# Mutating a nanobody against an Actinoplanes C2H2-type domain protein

The surface this nanobody covered was built from several beta strands, a short loop and part of a helix, with hydrophobic side chains lying among charged ones. It belonged to a C2H2-type domain-containing protein from Actinoplanes. All structures and binding outcomes here were computed, and none was measured.

Target sequence: MREAVVPYDCADCGHDATAAFGELLLHGRLHWSLSHACAAGPIEACGRDESPTGLRQALLDQCGTYHLRLLSGDHVRVMKVLRDRGTSLRDIPAAVAALRDPGLPGTEAELRLLATHLAAIGATVRLERPG

Starting nanobody: EVQLAESGGGLVEPGGSLRLSCAASGRIFSILERGWGRQAPGKQRELVATINRDGSTNYVDSVKGRFTISRDNAKNTVYLQMNSLKPEDTAVYYCNAVILLRPSRAALSWGQGTQVTVSS

Predicted starting complex, target first:
């Protein structure tokens, strides 16, 4: 699991601390965590489904952008999967095109979740690592 | 840069109720989690209840069913409703916040505390 390191102002240990931000899949859902190892004990915040935008961007910047490629799958069913995960009707054609070539960009956890949903409708996909 | 102000502590008889409040102020980009901890005499501070950004809550076993954390996002205020209070609940109660000061800079803040005393 990859994590981004971000600055963290801790009331107990000072303004020069850091926290680790990560994403993972649990029970078919995206989970995120922000954790700080403090002398007074570990401090964590967490959530589900949608990562805070700036922390997500830090993860992309530090750990790289993954790409998910659609190798085969029914077009209408793929569109429904994208719609169900929140892609607007206006954006679906571009998202389907990106899935085919050069790959839909995202974090590893986001794309593994999408890959699970696409596999469930019989599609074949490939997750491509950054660089 | 962030200030947390607790209120609502006091002296109460066993079986009674109190409601604690904690307002957050200062420059806050986003709130990730709010919580309450407590520190009894001679013990370390323990986390009691938390409420995450998505509204999900967690409680330590000793207060489940008796304490309820809630919040008012418009007022940047978190509450702790404490019912069926016991002498063992006597402590200084601190609120906390895990926040983003900027899109990718986080912080943990604690308040100054409010005394809760449950007389036997």
């Amino acid at each position: 699991m990859r994590e981004a390191v971000v600055p963290y102002d801790c009331a107990d240990c000072g303004h020069d601390a850091t926290a680790a931000f990560g994403e993972l899949l649990l029970h078919g859902r995206l989970h995120w965590s922000l954790s700080h190892a403090c002398a007074a004990g570990p401090i964590e915040a967490c959530g589900r489904d949608e990562s805070p935008t700036g922390l997500r961007q830090a993860l992309l910047d530090q750990c790289g952008t993954y790409h998910l490629r659609l190798l085969s799958g029914d077009h209408v069913r793929v569109m429904k999967v994208l719609r169900d995960r929140g892609t607007s009707l206006r954006d679906i054609p571009a998202a389907v095109a990106a899935l085919r070539d050069p790959g839909l960009p995202g974090t590893e956890a986001e794309l593994r979740l999408l890959a699970t949903h696409l596999a469930a409708i019989g599609a074949t996909v490939r997750l491509e690592r950054p660089g | 840069e962030v200030q947390l102000a607790e209120s609502g502590g006091g002296l109460v008889e066993p079986g009674g109720s109190l409601r604690l409040s904690c307002a957050a102020s200062g420059r806050i980009f986003s709130i990730l989690e709010r919580g309450w901890g407590r520190q009894a005499p001679g013990k370390q501070r323990e986390l009691v209840a938390t409420i995450n950004r998505d509204g999900s809550t967690n409680y330590v076993d000793s207060v489940k069913g008796r304490f309820t954390i809630s919040r008012d996002n418009a007022k940047n205020t978190v509450y702790l409703q404490m019912n069926s209070l016991k002498p063992e609940d006597t402590a200084v109660y601190y609120c906390n916040a895990v926040i983003l000061l900027r899109p990718s800079r986080a912080a943990l803040s604690w308040g100054q505390g409010t005394q809760v005393t449950v007389s036997s």

Residues are numbered sequentially along each chain, without an antibody numbering scheme. In the starting model, the binder's CDR3 ran along target P7 to A11, pairing backbone with backbone, and binder R105 formed a salt bridge with target D9. CDR1 met target W32 and A45, while CDR2 reached target C46, R48 and P52. A script chose the mutations, and each variant was built on the running best and compared with it.

1. P103T replaced a CDR3 proline that only grazed target G54 and L55. This mutation in the binder sharply weakened predicted binding, and the variant had no reliable placement on the target. Such light contacts did not explain the loss, but proline restricts the backbone and may have held the loop in shape.

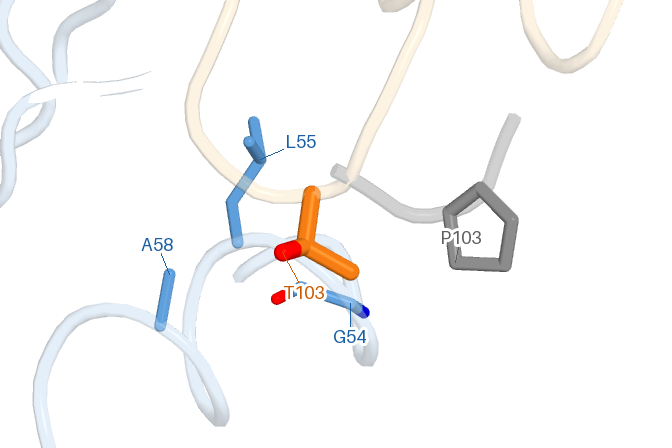
P103T laid onto the earlier pose near target G54, L55 and A58, with the old side chain gray, the new one orange and target residues blue. Each close-up shows one of several predicted models, with close polar atoms joined by dashes; the description keeps to bonds found in a majority of the models.

2. L100E and S104T came together in CDR3. The leucine had rested against target L55, and the serine had brushed target V6, P7, G54, L55 and A58. The pair pushed predicted binding upward and became the running best. Binder E100 kept the L55 contact and added hydrogen bonds to the backbone of target G54 and L55. Binder T104 made a backbone hydrogen bond with target G54 and touched Q57 and A58, while binder W110 gained a hydrogen bond to target D12. Glutamate plausibly suited the exposed backbone NH groups at the start of a helix, though neither mutation could be credited alone.

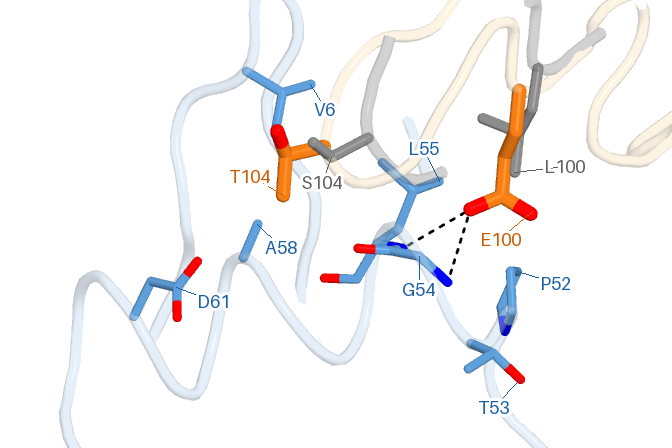
L100E and S104T beside target P52, G54, L55 and A58.

3. V98I enlarged a CDR3 side chain that lay against target A45. As a result, predicted affinity was gained, and this variant became the running best. The isoleucine still met A45, and binder T104 lost its contact with target A58. The contacts offered no clear explanation, although the extra carbon may have filled the hydrophobic space better while preserving valine's beta-branched shape.

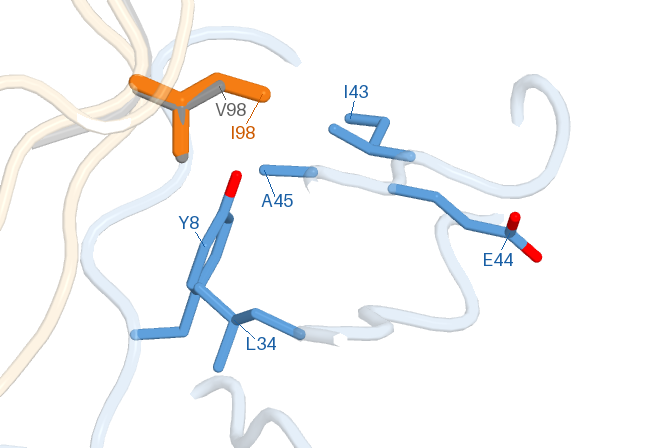
V98I among target Y8, L34, I43 and A45.

4. E100Y and L101Y put neighboring tyrosines into CDR3. The glutamate had touched target P52 and L55 and hydrogen-bonded to the G54 and L55 backbone, while the leucine had only skimmed target D9. With this pair, predicted binding got much worse, and no convincing pose emerged. Losing the carboxylate, crowding the loop with rings, or both could have been responsible.

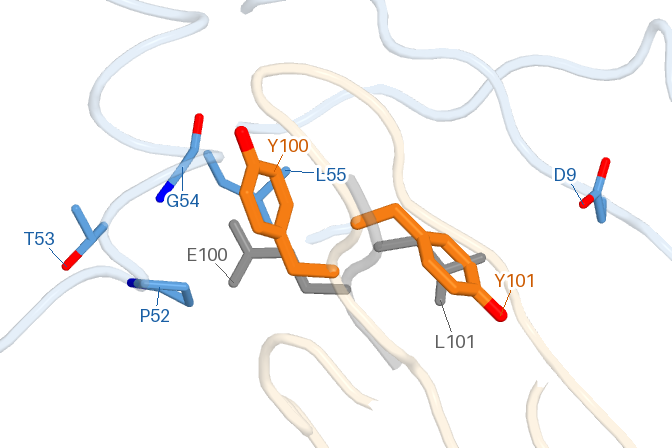
E100Y and L101Y with target D9, P52, G54 and L55.

5. I98L moved the branch point of the side chain facing target A45. The mutation greatly weakened modelled binding. The leucine reached target Y8 and L34 as well as A45, but binder L108 lost its contact with Y8 and its backbone hydrogen bonds to target D9 and A11. The different shape probably displaced that stretch of CDR3, so wider local contact came at the expense of strand pairing.

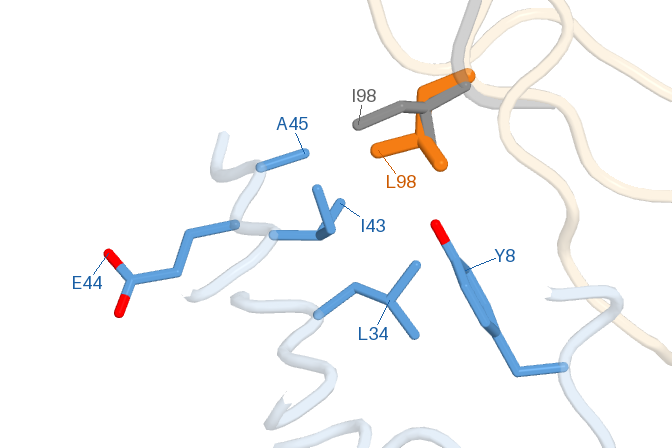
I98L among target Y8, L34, I43 and A45.

6. F29R exchanged a CDR1 phenylalanine, in faint contact with target T53 and G54, for arginine. Basically, it drove predicted binding far downward, leaving no dependable pose. The ring may have supported the binder's own loops, or a positive charge may have been unwelcome near the start of the helix. The contacts could not settle this.

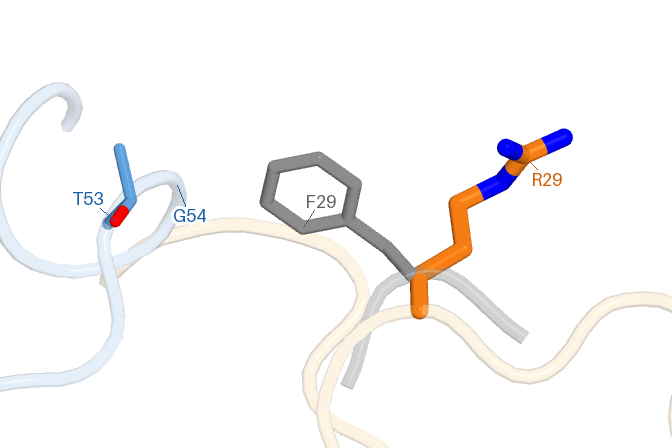
F29R laid onto the earlier pose near target T53 and G54.

7. L101F enlarged the CDR3 leucine that skimmed target D9. Much predicted affinity was lost as a result, and the binder could not be placed with confidence. Both aromatic substitutions here had now appeared in poorly scoring variants, suggesting little room for a ring, although only this one was tested alone.

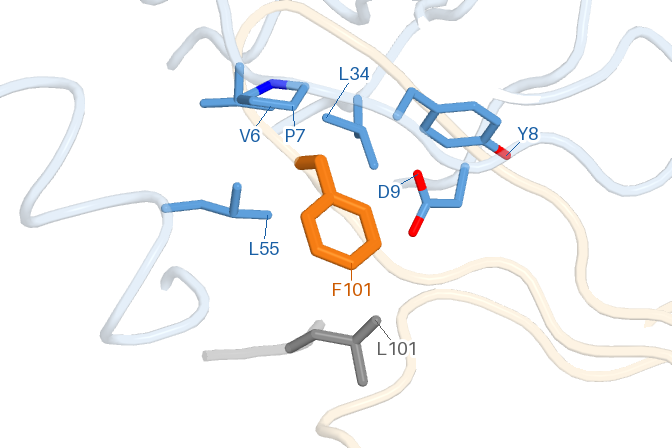
L101F laid onto the earlier pose near target Y8, D9, L34 and L55.

8. E100L and T104R changed the glutamate bonded to the target's G54 and L55 backbone and the threonine then resting on target L55. With these mutations, predicted binding got far worse. Binder R104 touched target Q57 and formed a salt bridge with D61, but L100 made no lasting contact. The pose shifted, and binder R53 left target P52. The new salt bridge apparently could not make up for the lost hold on the helix.

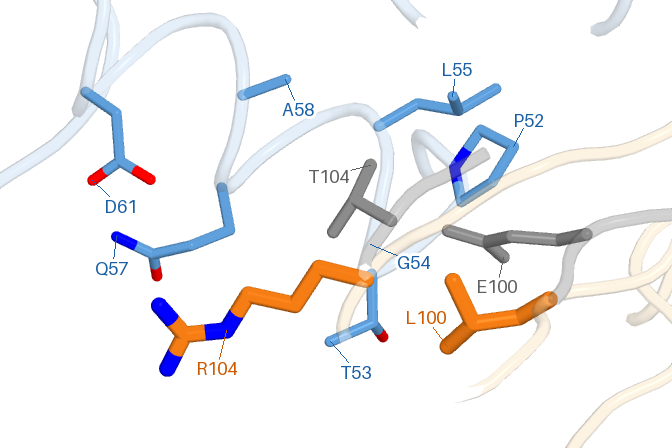
E100L and T104R with target G54, L55, Q57 and D61.

9. E100I and R102S replaced that same backbone-bonding glutamate and a CDR3 arginine with no persistent target contact. Together they severely weakened predicted binding, and no trustworthy pose remained. Isoleucine could not accept the glutamate's hydrogen bonds, a likely cost, but the serine may also have contributed.

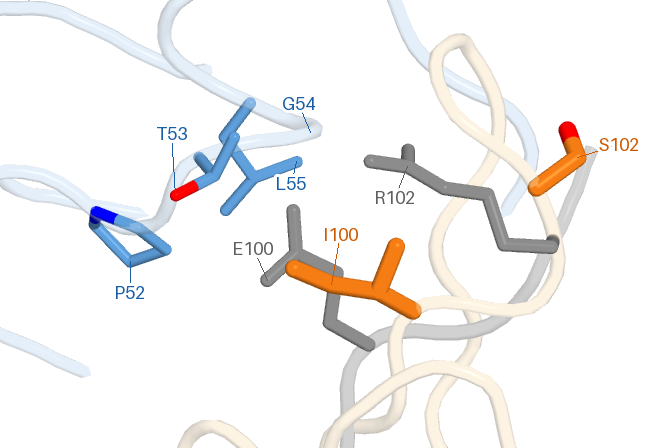
E100I and R102S with target P52, T53, G54 and L55.

10. S109Y put a large ring in place of a CDR3 serine that lightly touched target A11. It pushed predicted binding steeply downward. The tyrosine found no stable partner, binder L108 lost its backbone hydrogen bond to A11, and binder W110 lost its bond to target D12. The bulk probably pried this end of the loop away.

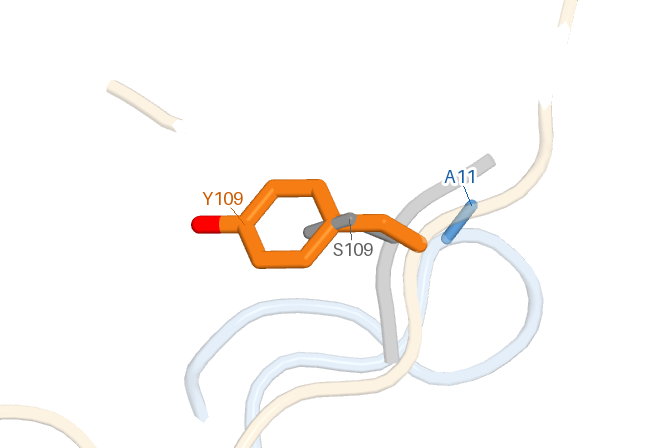
S109Y beside target A11.

11. E33L and I98V altered a CDR1 glutamate that grazed target E44 and A45 and the isoleucine lying against A45. As a result, expected affinity fell a long way, with no credible pose. Valine had been compatible with a pose in earlier designs, which cast suspicion on E33L, though this pair could not separate the effects.

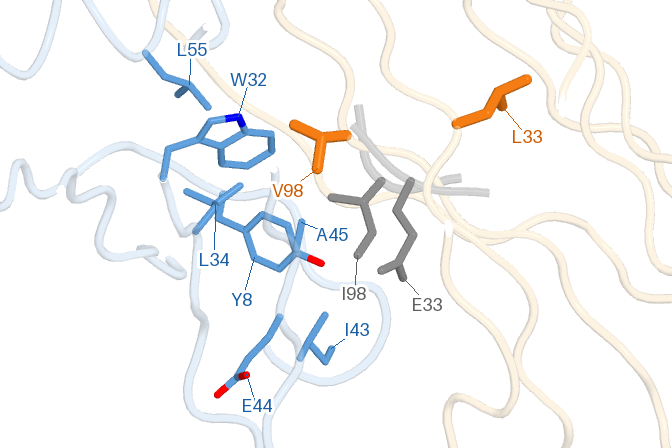
E33L and I98V with target W32, I43, E44 and A45.

12. A107V added bulk to a CDR3 alanine nestled against target D9. For this mutation, predicted binding got much worse, and the model found no secure placement. The alanine sat between residues paired with the target's backbone, where a branched side chain may have prevented close approach.

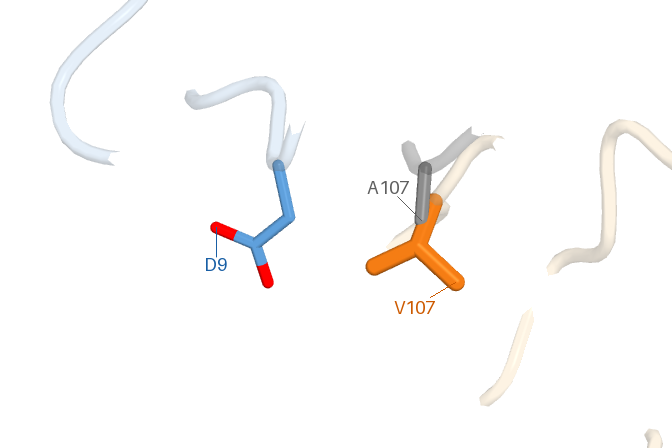
A107V laid onto the earlier pose beside target D9.

13. R102S and L108D changed the arginine without a regular target partner and a leucine that touched target Y8 and C10 while pairing its backbone with D9 and A11. These binder mutations heavily weakened predicted binding, and the pose became uncertain. Aspartate brought negative charge near target D9 and D12, which may have repelled it. However, R102S had featured in another steep decline, so the cause stayed open.

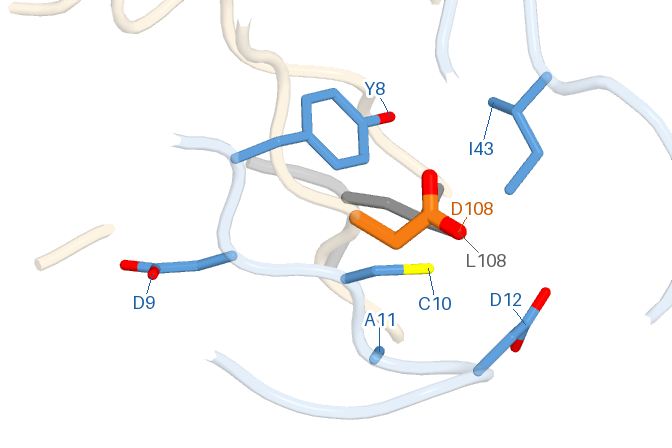
L108D laid onto the earlier pose near target Y8, D9, A11 and D12.

14. E33L alone replaced the glutamate at the edge of target E44 and A45. It sent predicted binding far downward, again without a reliable pose. This mutation was therefore enough to produce the kind of loss seen in variant 11. Its slight target contacts did not reveal why, and a role in organizing the binder's loops was one possibility.

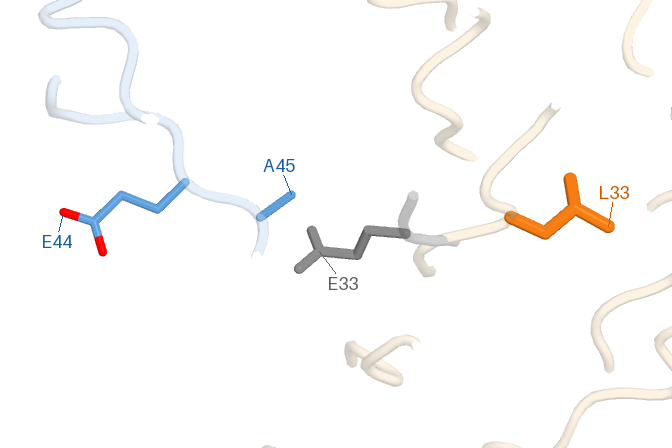
E33L laid onto the earlier pose near target E44 and A45.

15. L108N put an amide in place of the leucine that touched target Y8 and C10 and paired with D9 and A11. Predicted affinity was gained, making this the running best. The asparagine stayed against Y8 and added a hydrogen bond to it, while retaining bonds to the D9 and A11 backbone. Binder I98 now reached target I43 and binder A106 reached target L34, though binder W110 lost its bond to target D12. A neutral amide probably suited this strand edge because it could hydrogen-bond without bringing aspartate's charge.

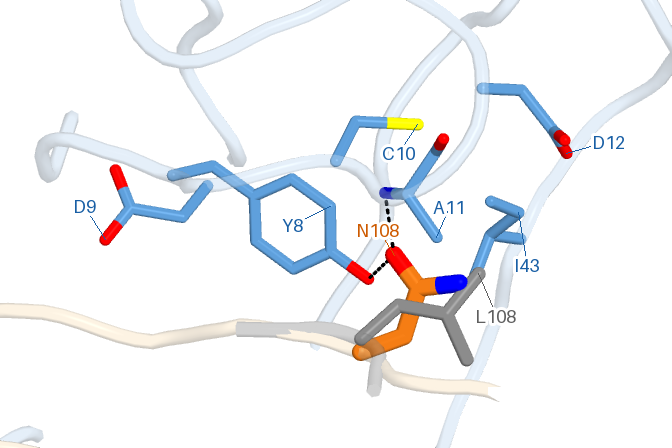
L108N with target Y8, D9, C10, A11 and I43.

16. T104L enlarged a threonine that by now only brushed target V6, P7 and G54. In this case, predicted binding got far worse. The leucine made only glancing contacts with those residues and target L55 and A58. Binder R53 and E100 both lost target P52, and E100 lost its hydrogen bond to the L55 backbone. As perhaps with arginine earlier, a longer side chain seemed to unsettle the hold on the helix.

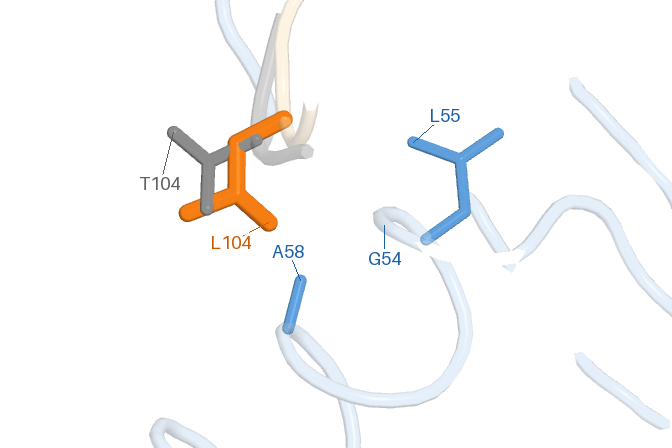
T104L beside target G54, L55 and A58.

17. R53S shortened a CDR2 arginine that lay against target W32 and P52. The mutation strongly weakened predicted binding and left no well-defined pose. Arginine's long chain and flat tip can lie along such rings, and serine was probably too short to reach them.

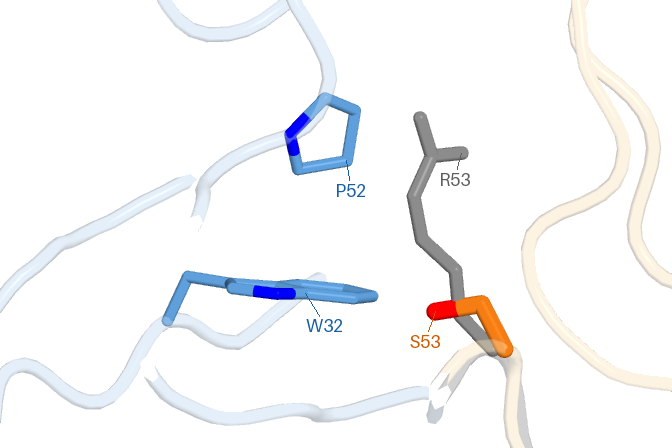
R53S laid onto the earlier pose near target W32 and P52.

18. R34M and A107G changed a CDR1 arginine with no consistent target contact and the alanine against target D9. The pair pushed predicted binding sharply downward. The methionine also found no partner, the glycine only grazed target C46, and binder R53 lost target W32 and P52. Glycine may have loosened the paired strand, but an indirect effect of R34M was also possible.

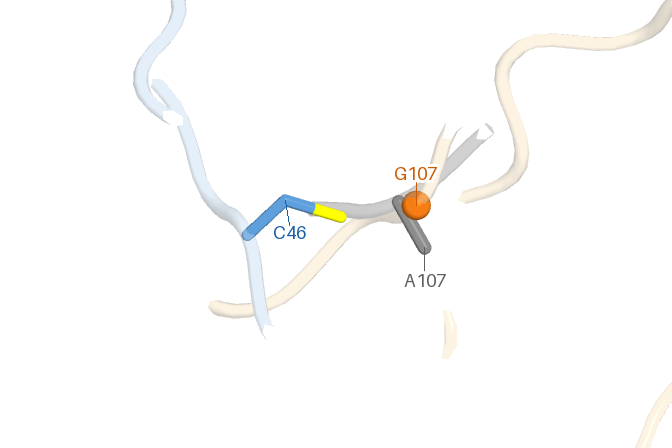
A107G near target C46, with the old binder laid onto the new pose.

The best design overall was variant 15, carrying V98I, L100E, S104T and L108N. Its predicted binding was far better than that of the starting nanobody, and its interface was modelled with confidence.

Final nanobody: EVQLAESGGGLVEPGGSLRLSCAASGRIFSILERGWGRQAPGKQRELVATINRDGSTNYVDSVKGRFTISRDNAKNTVYLQMNSLKPEDTAVYYCNAIIELRPTRAANSWGQGTQVTVSS

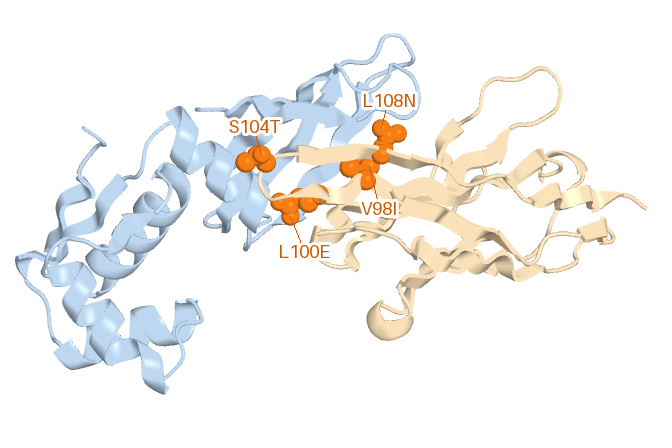
The whole final complex, with the target pale blue, the binder pale orange and side chains that differ from the start as orange spheres.

The predictions favored a binder whose CDR3 paired closely with the target's P7 to A11 stretch. Binder A106 and N108 supplied the backbone bonds, R105 met target D9 with a positive charge, a small alanine fitted at 107, and a neutral amide at 108 engaged target Y8. Beta-branched isoleucine suited binder position 98, against target I43 and A45. At the helix, the models favored glutamate at binder 100, bonded to the target's G54 and L55 backbone, with a small polar residue at 104, although those preferences were partly entangled. Binder L32 and the long R53 covered target W32 and P52, and acidic binder D54 paired with target R48.

The predictions argued against leucine at binder 98, extra bulk at 101, 104, 107 or 109, and shortening R53. They also favored keeping binder F29, E33 and P103, whose tested replacements were costly even though those residues hardly touched the target.